The binder covered a surface of flavin reductase from Actinomycetes made up of a helix near the N terminus, several strands and the adjoining loops, where aromatic side chains lay among basic ones.

Target sequence: MTQDTGVTLDSYGLRRIFGLFATGVTVITSIGSDGNWIGKTVNSFTSVSLAPPRVLFCVHQDSPMLHVLRERRVFAVNILEEGQEGVSRAFASRNGPRFGATECSTGDTGVPILNEALGFLECHVVAEHDGGDHAIVIGQVARVGRLRGERPLTFFNSAHTRLIS

Starting binder, an 85-residue minibinder: QSRRALLRDMARDVQRLIAALEAGDDDEVDYLFWMQLGDSDGPQEEFFESMMAIVNAAEADPEVEELRRLIRRARALERARRRRQ

The predicted pose of the binder on its target:
Amino acid sequence: MTQDTGVTLDSYGLRRIFGLFATGVTVITSIGSDGNWIGKTVNSFTSVSLAPPRVLFCVHQDSPMLHVLRERRVFAVNILEEGQEGVSRAFASRNGPRFGATECSTGDTGVPILNEALGFLECHVVAEHDGGDHAIVIGQVARVGRLRGERPLTFFNSAHTRLIS
Amino acid sequence: QSRRALLRDMARDVQRLIAALEAGDDDEVDYLFWMQLGDSDGPQEEFFESMMAIVNAAEADPEVEELRRLIRRARALERARRRRQ
């Protein structure tokens, strides 16, 4: 499909506009069939439904996370606390598992939970939809917890930020 | 006006990316792509193509020509990095 060549429709320009919408930051975690943990920083997490309790997030179609999710169909959403920029950077990297960057517990499904996070949702995959260059993953929430801290790590203007009190 | 602000932002992004690439700091490179693409796993060529399209649509002046050179340099460095992986 040929795109309009206007500046705001180029992916670089479009991403700058997306960055005006402040978000929290999450690490999506799961476990492969080989027993190895996987994690990926995303800022696309959103709630979908309360009844049934459903959430979504988006990951690139080429992400190794999608392979794991298609096989194991379990994941956790770890909502990062304001001091966890280092954790966010560690799981944004392509350089394999970075679980040494933070303390983890094992969830009911075997997925890692990041102990220093604000909170978590442990989920089962219920759907995956084609979003273009990203897949949209819908999960049903099985378990939640409030963990540590008071304030979220945020992402605004294409940079990690924190709430100001 | 709005295009000039975008070009200045782009120059900062590209210079930061070049610095990380020249330092061999793969974690910083991955972080910078995550900031721009929402994921570090996708093909980076679309990022460079988008920047070049914006630059090619701008009126030529010395700053635009320098930005074009920087984008080409960053692209070449990234291609070399990807081949080593």

All structures and outcomes were computed, and none was measured. Every mutation was made in the binder, on the best design so far, termed the incumbent.

## Mutant 1

Given p.Tyr31Phe + p.Gln36Pro + p.Asp41Pro + p.Phe47Leu, the mutant was expected to surpass the starting binder. In a shifted pose, Phe31 gave up a hydrogen bond to target His160 but joined Pro36 against target Phe155. Pro41 traded polar contacts for packing on target His60, and Leu47 reached target Arg15. Added packing may have outweighed the lost polar bonds. All four mutations were carried forward.

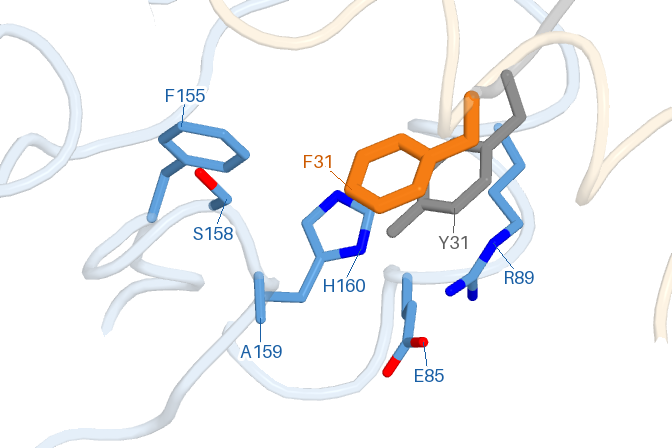
p.Tyr31Phe near target Arg89, Phe155 and His160, with the old side chain gray, the new one orange and target residues blue. These views use one predicted model apiece and draw its polar contacts as dashes; some don't hold up in repeat predictions, and the text doesn't count them.

## Mutant 2

For p.Met10Thr + p.Arg16Ser, the predicted binding verdict was unfavorable. Met10 had packed against target Tyr12 and hydrogen-bonded to it through its backbone, whereas the shorter threonine only grazed it. That loss probably outweighed removing the positive charge of binder Arg16 from beside target Arg89.

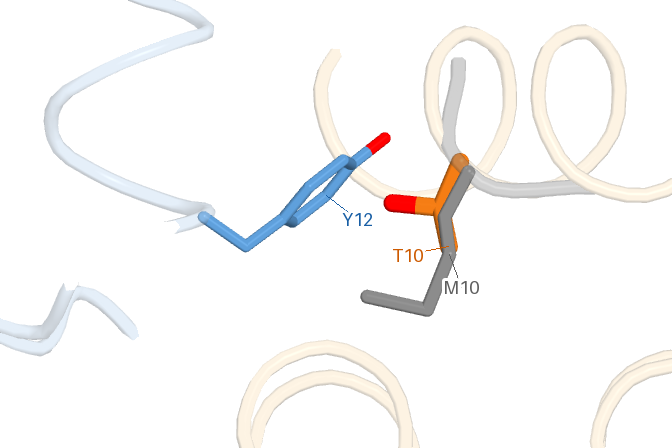
p.Met10Thr beside target Tyr12.

## Mutant 3

The binder with p.Trp34Ala + p.Pro36Asn was predicted to bind about as avidly as the incumbent. Alanine surrendered tryptophan's hydrogen bond to the target Thr41 backbone and its broad packing. Asn36 left target Phe155 for Phe18 and Asn43, which may have compensated.

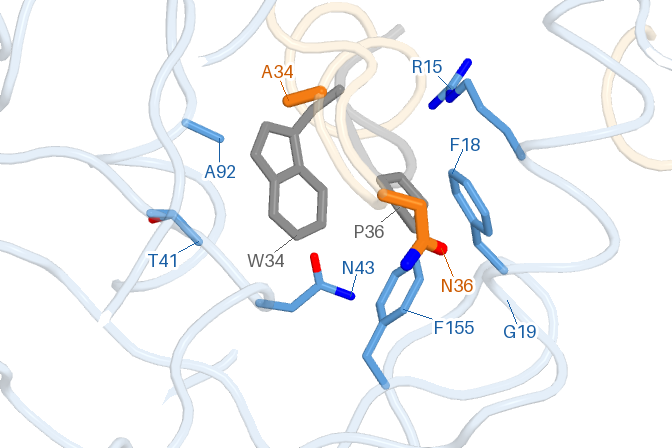
p.Trp34Ala + p.Pro36Asn among target Phe18, Thr41, Asn43 and Phe155.

## Mutant 4

With p.Ser40Gly + p.Ala53Arg, binding was expected to exceed the incumbent's. In helix 3, Ala53 had scarcely reached target Asp10, but the long, positive arginine packed against it and formed a salt bridge. This was the likelier source of the gain, since Ser40 had made little contact and glycine made none. Both mutations were retained.

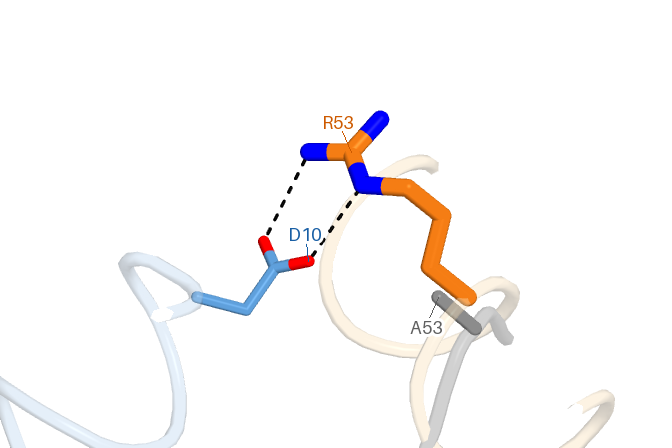
p.Ala53Arg beside target Asp10.

## Mutant 5

The computed verdict on p.Phe33Met + p.Asp39Gln was unfavorable. Position 33 kept its backbone hydrogen bond to target Arg15. In the loop, Asp39 had packed on target Lys40 and hydrogen-bonded to His60 and His134, while glutamine only brushed them, suggesting that the site preferred a short, acidic side chain.

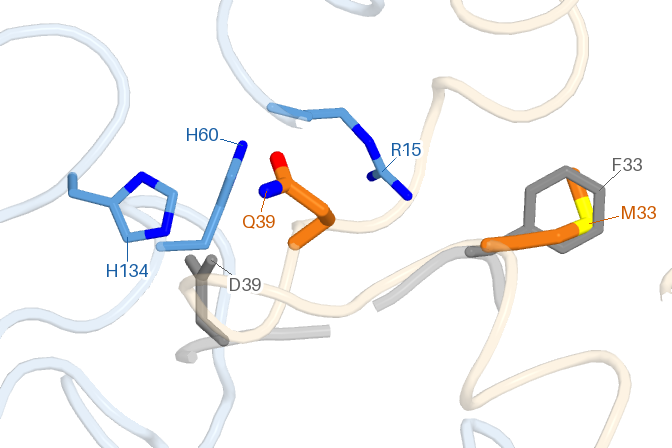
p.Phe33Met + p.Asp39Gln near target Arg15, His60 and His134, with the old binder laid onto the new pose.

## Mutant 6

The mutant p.Arg16Leu + p.Phe31Asp was predicted to bind far less avidly than the incumbent. Asp31 formed a salt bridge with target Arg89, but approached the like-charged Glu85 and lost the ring's packing on Arg89, Phe155 and His160. Leu16 could not keep arginine's hydrogen bond to the target Ser158 backbone. One new ion pair apparently could not repay these losses.

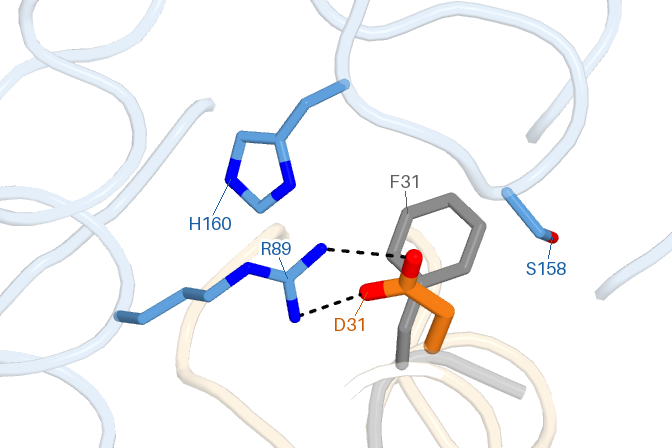
p.Phe31Asp near target Arg89 and His160, with the old binder laid onto the new pose.

## Mutant 7

Given p.Phe31Arg + p.Pro36Asn + p.Leu37Ala + p.Glu46Ile, expected binding fell far short of the incumbent's. Arg31 replaced aromatic packing with a positive charge beside target Arg89. Positions 36 and 37 lost their packing on target Arg15, Phe18 and His134, and position 46 its hydrogen bond to target Ser11. With either charge at position 31, a poor result had accompanied loss of the ring, though never in isolation.

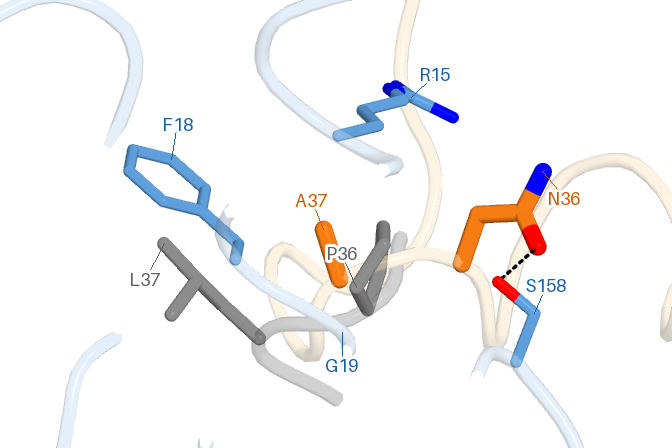
p.Pro36Asn + p.Leu37Ala near target Arg15 and Phe18, with the old binder laid onto the new pose.

## Mutant 8

For p.Asp9Pro + p.Asp30His + p.Pro41Arg + p.Leu47Phe, the modelled verdict was unfavorable. Pro9 lost the salt bridge to target Arg16. His30 held target Ser93 but released Arg94, beside which Arg41 placed a like charge. Phe47 kept leucine's contacts. The binder thus appeared less complementary to a basic surface.

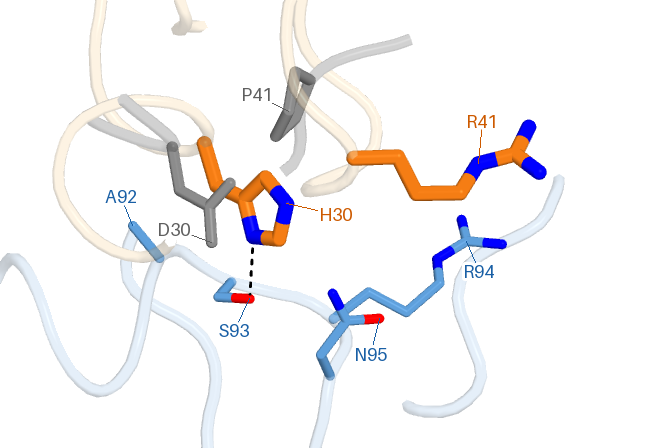
p.Asp30His + p.Pro41Arg near target Ser93 and Arg94.

## Mutant 9

Carrying p.Leu32Ile + p.Trp34Gly, the binder was predicted to bind about as avidly as the incumbent. Position 32 lost a backbone hydrogen bond to target Arg15, and position 34 all contact with target Thr41, Val42 and Ala92. A few contacts formed elsewhere, but did not clearly explain this tolerance.

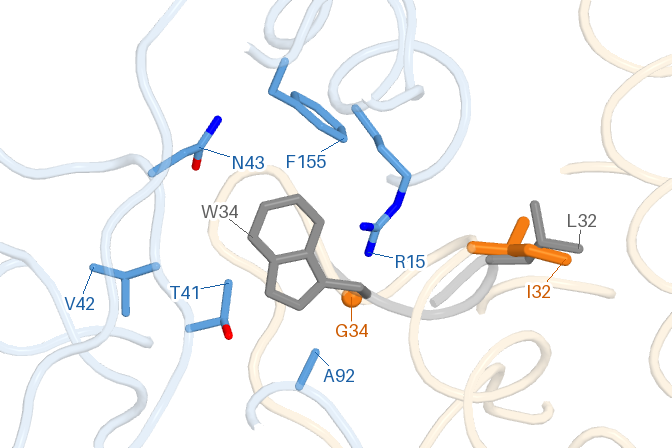
p.Leu32Ile + p.Trp34Gly near target Arg15, Thr41, Val42 and Ala92.

## Mutant 10

With p.Phe33Ala + p.Gly42Asp, the mutant was expected to outperform the incumbent. Ala33 preserved the backbone hydrogen bond to target Arg15, and Asp42 only skimmed target Arg94. The benefit may have been indirect, as binder Asp39 gained a salt bridge to target Lys40, while binder Met35 and Ser50 gained packing on target Val42 and Tyr12, respectively. Both mutations were carried forward.

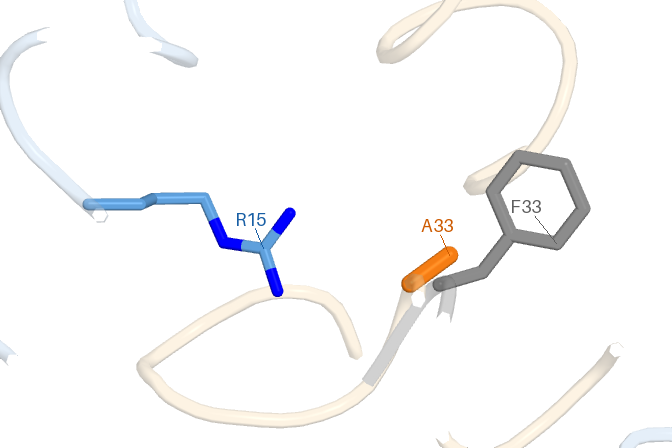
p.Phe33Ala beside target Arg15.

## Mutant 11

The predicted verdict on p.Trp34Gly + p.Met51Lys was unfavorable. Glycine again lost the contacts with target Thr41 and Ala92. Lys51 still packed on target Tyr12, but brought a charge to that aromatic contact. Because Gly34 had been tolerated earlier, the lysine or the changed background may have been responsible.

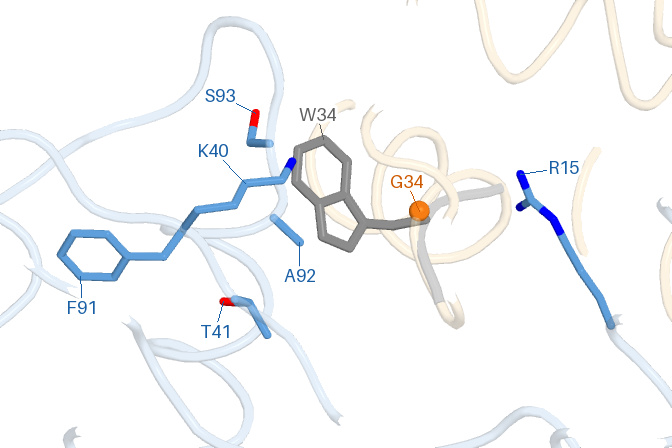
p.Trp34Gly near target Arg15, Thr41 and Ala92.

## Mutant 12

The binder with p.Asp13Glu + p.Ile54Pro was predicted to bind far less avidly than the incumbent, and it could not be placed reliably on the target. Asp13 had engaged target Tyr12 and Arg16, and Ile54 had covered target Val7, Asp10 and Tyr12. Proline may have distorted helix 3, although the longer acid could also have contributed.

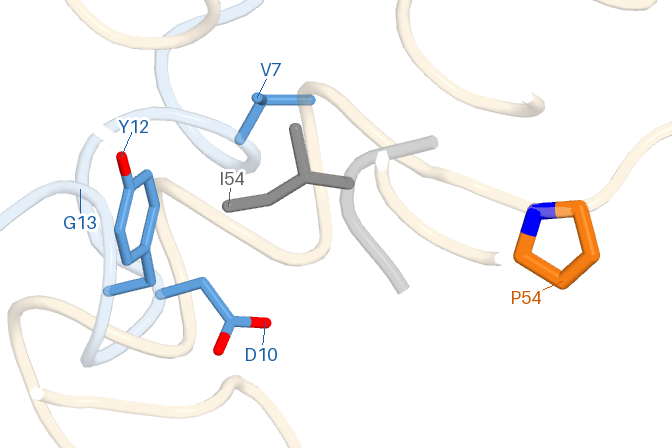
p.Ile54Pro near target Val7, Asp10 and Tyr12, with the mutant laid onto the earlier design's pose.

## Mutant 13

Given p.Gln1Met + p.Arg3Leu, the mutant was expected to roughly equal the incumbent. Leu3 still packed against target Asp4 without arginine's salt bridge, and Met1 made only glancing contacts. This peripheral ion pair seemed to matter little, and the incumbent was kept.

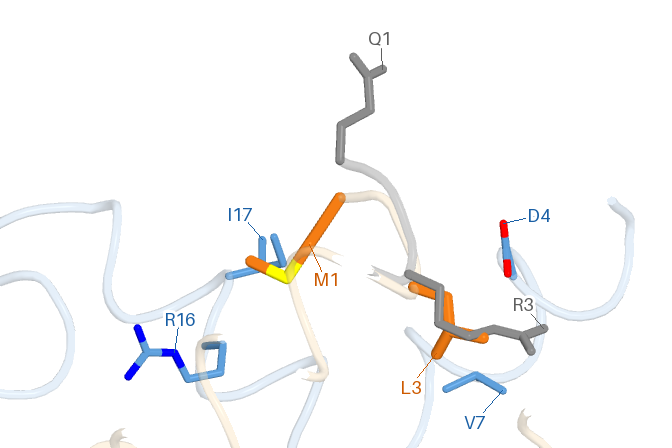
p.Gln1Met + p.Arg3Leu near target Asp4, Val7 and Ile17.

## Mutant 14

For p.Met10Gly + p.Ser50Gln + p.Arg53Lys + p.Ala57Gly, the computed verdict was strongly unfavorable. Gly10 largely released target Tyr12, and Gln50 exchanged serine's hydrogen bonds to target Asp10, Ser11 and Tyr12 for one to Arg15. Lys53, although positive, did not hold target Asp10. The two glycines may also have loosened their helices.

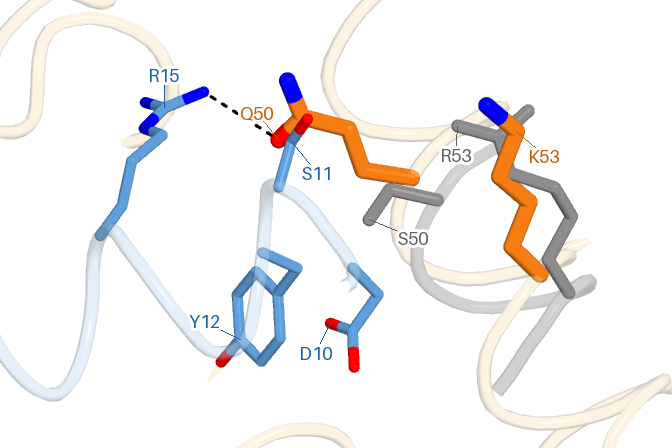
p.Ser50Gln + p.Arg53Lys near target Asp10, Ser11, Tyr12 and Arg15.

## Mutant 15

The mutant p.Asp9Gln + p.Leu37Ala was predicted to bind less avidly than the incumbent. Neutral Gln9 still lay against target Arg16 but lost the salt bridge, while Ala37 was too short to keep leucine's packing on target Phe18 and His134. Either loss could have explained the decline.

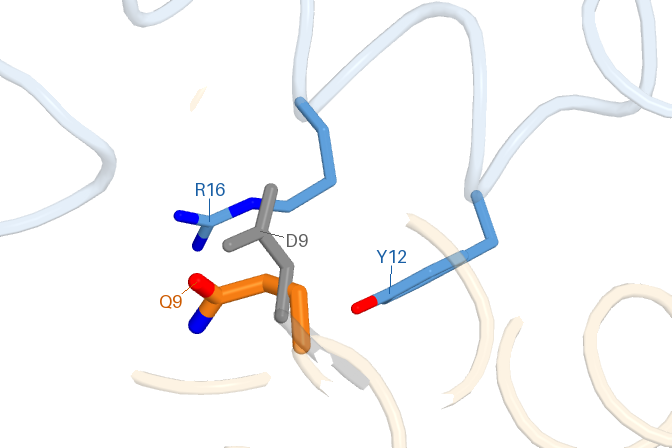
p.Asp9Gln near target Tyr12 and Arg16.

## Mutant 16

With p.Asp13Asn + p.Asp39Leu, expected binding dropped far below the incumbent's. Asn13 kept the hydrogen bond to target Tyr12 but not the salt bridge to Arg16. Leu39 lost the polar links to target Lys40, His60 and His134. Removing both acids from basic partners probably accounted for the large effect.

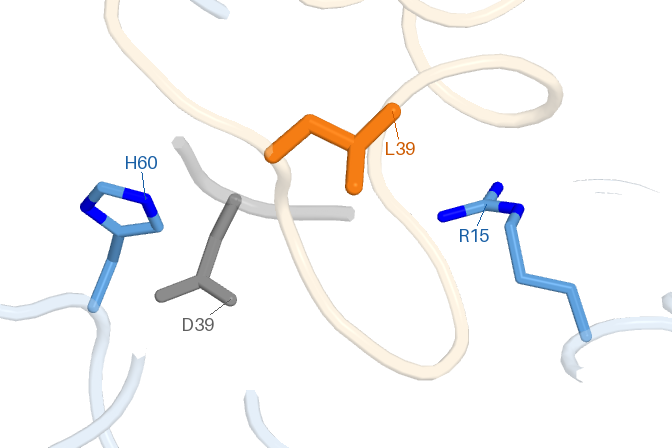
p.Asp39Leu near target Arg15 and His60, with the old binder laid onto the new pose.

## Mutant 17

The modelled verdict on p.Leu6Ile + p.Trp34Leu was unfavorable. Ile6 kept target Tyr12 but exchanged Gly13 and Arg16 for Val7. Leu34 packed on target Ala92 and Ser93 without bonding to Thr41. Since earlier mutants had tolerated losing that bond, the altered helix 1 packing or the loop contacts lost with target Phe18 and His60 may have mattered more.

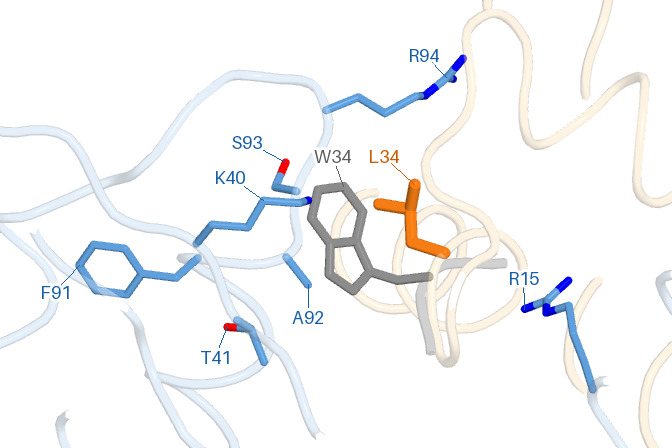
p.Trp34Leu near target Thr41, Ala92 and Ser93.

## Final design and the target's preferences

Mutant 10 was the best overall, with a confidently modelled interface and far better predicted binding than the starting binder. It carried p.Tyr31Phe + p.Phe33Ala + p.Gln36Pro + p.Ser40Gly + p.Asp41Pro + p.Gly42Asp + p.Phe47Leu + p.Ala53Arg.

Final sequence: QSRRALLRDMARDVQRLIAALEAGDDDEVDFLAWMPLGDGPDPQEELFESMMRIVNAAEADPEVEELRRLIRRARALERARRRRQ

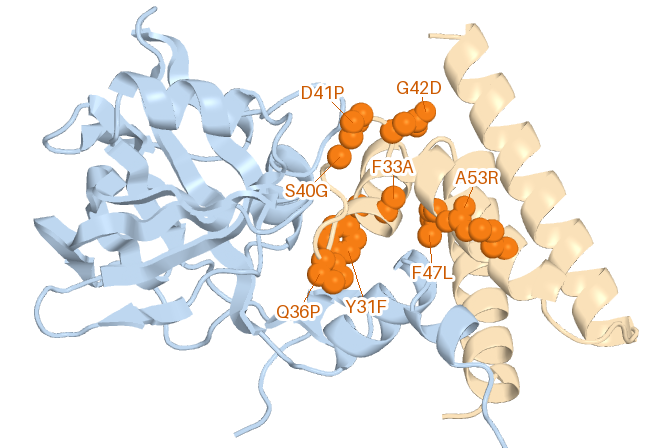
The final complex, with the target pale blue, the binder pale orange and side chains that differ from the start as orange spheres.

Because mutations were always combined, the roles of individual positions remained inferences. The predictions favored surrounding target Tyr12 with nonpolar binder side chains at positions 6, 10, 47, 51 and 54, with a small hydrogen-bonding serine at 50 and an arginine at 53 to reach target Asp10. They also favored Phe31 against target Arg89, Phe155 and His160, and close packing by the binder's Met35, Pro36 and Leu37 loop. Aspartates at 9 and 13 suited target Arg16, one at 30 suited target Ser93 and Arg94, and one at 39 suited target Lys40, His60 and His134.

The binder's N terminus tolerated change, position 33 needed no large side chain, and Trp34 was dispensable in some combinations. The predictions argued against neutralizing those aspartates, placing a charge at 31, adding positive charge near target Arg94, or putting proline or glycine at the helical positions facing target Tyr12.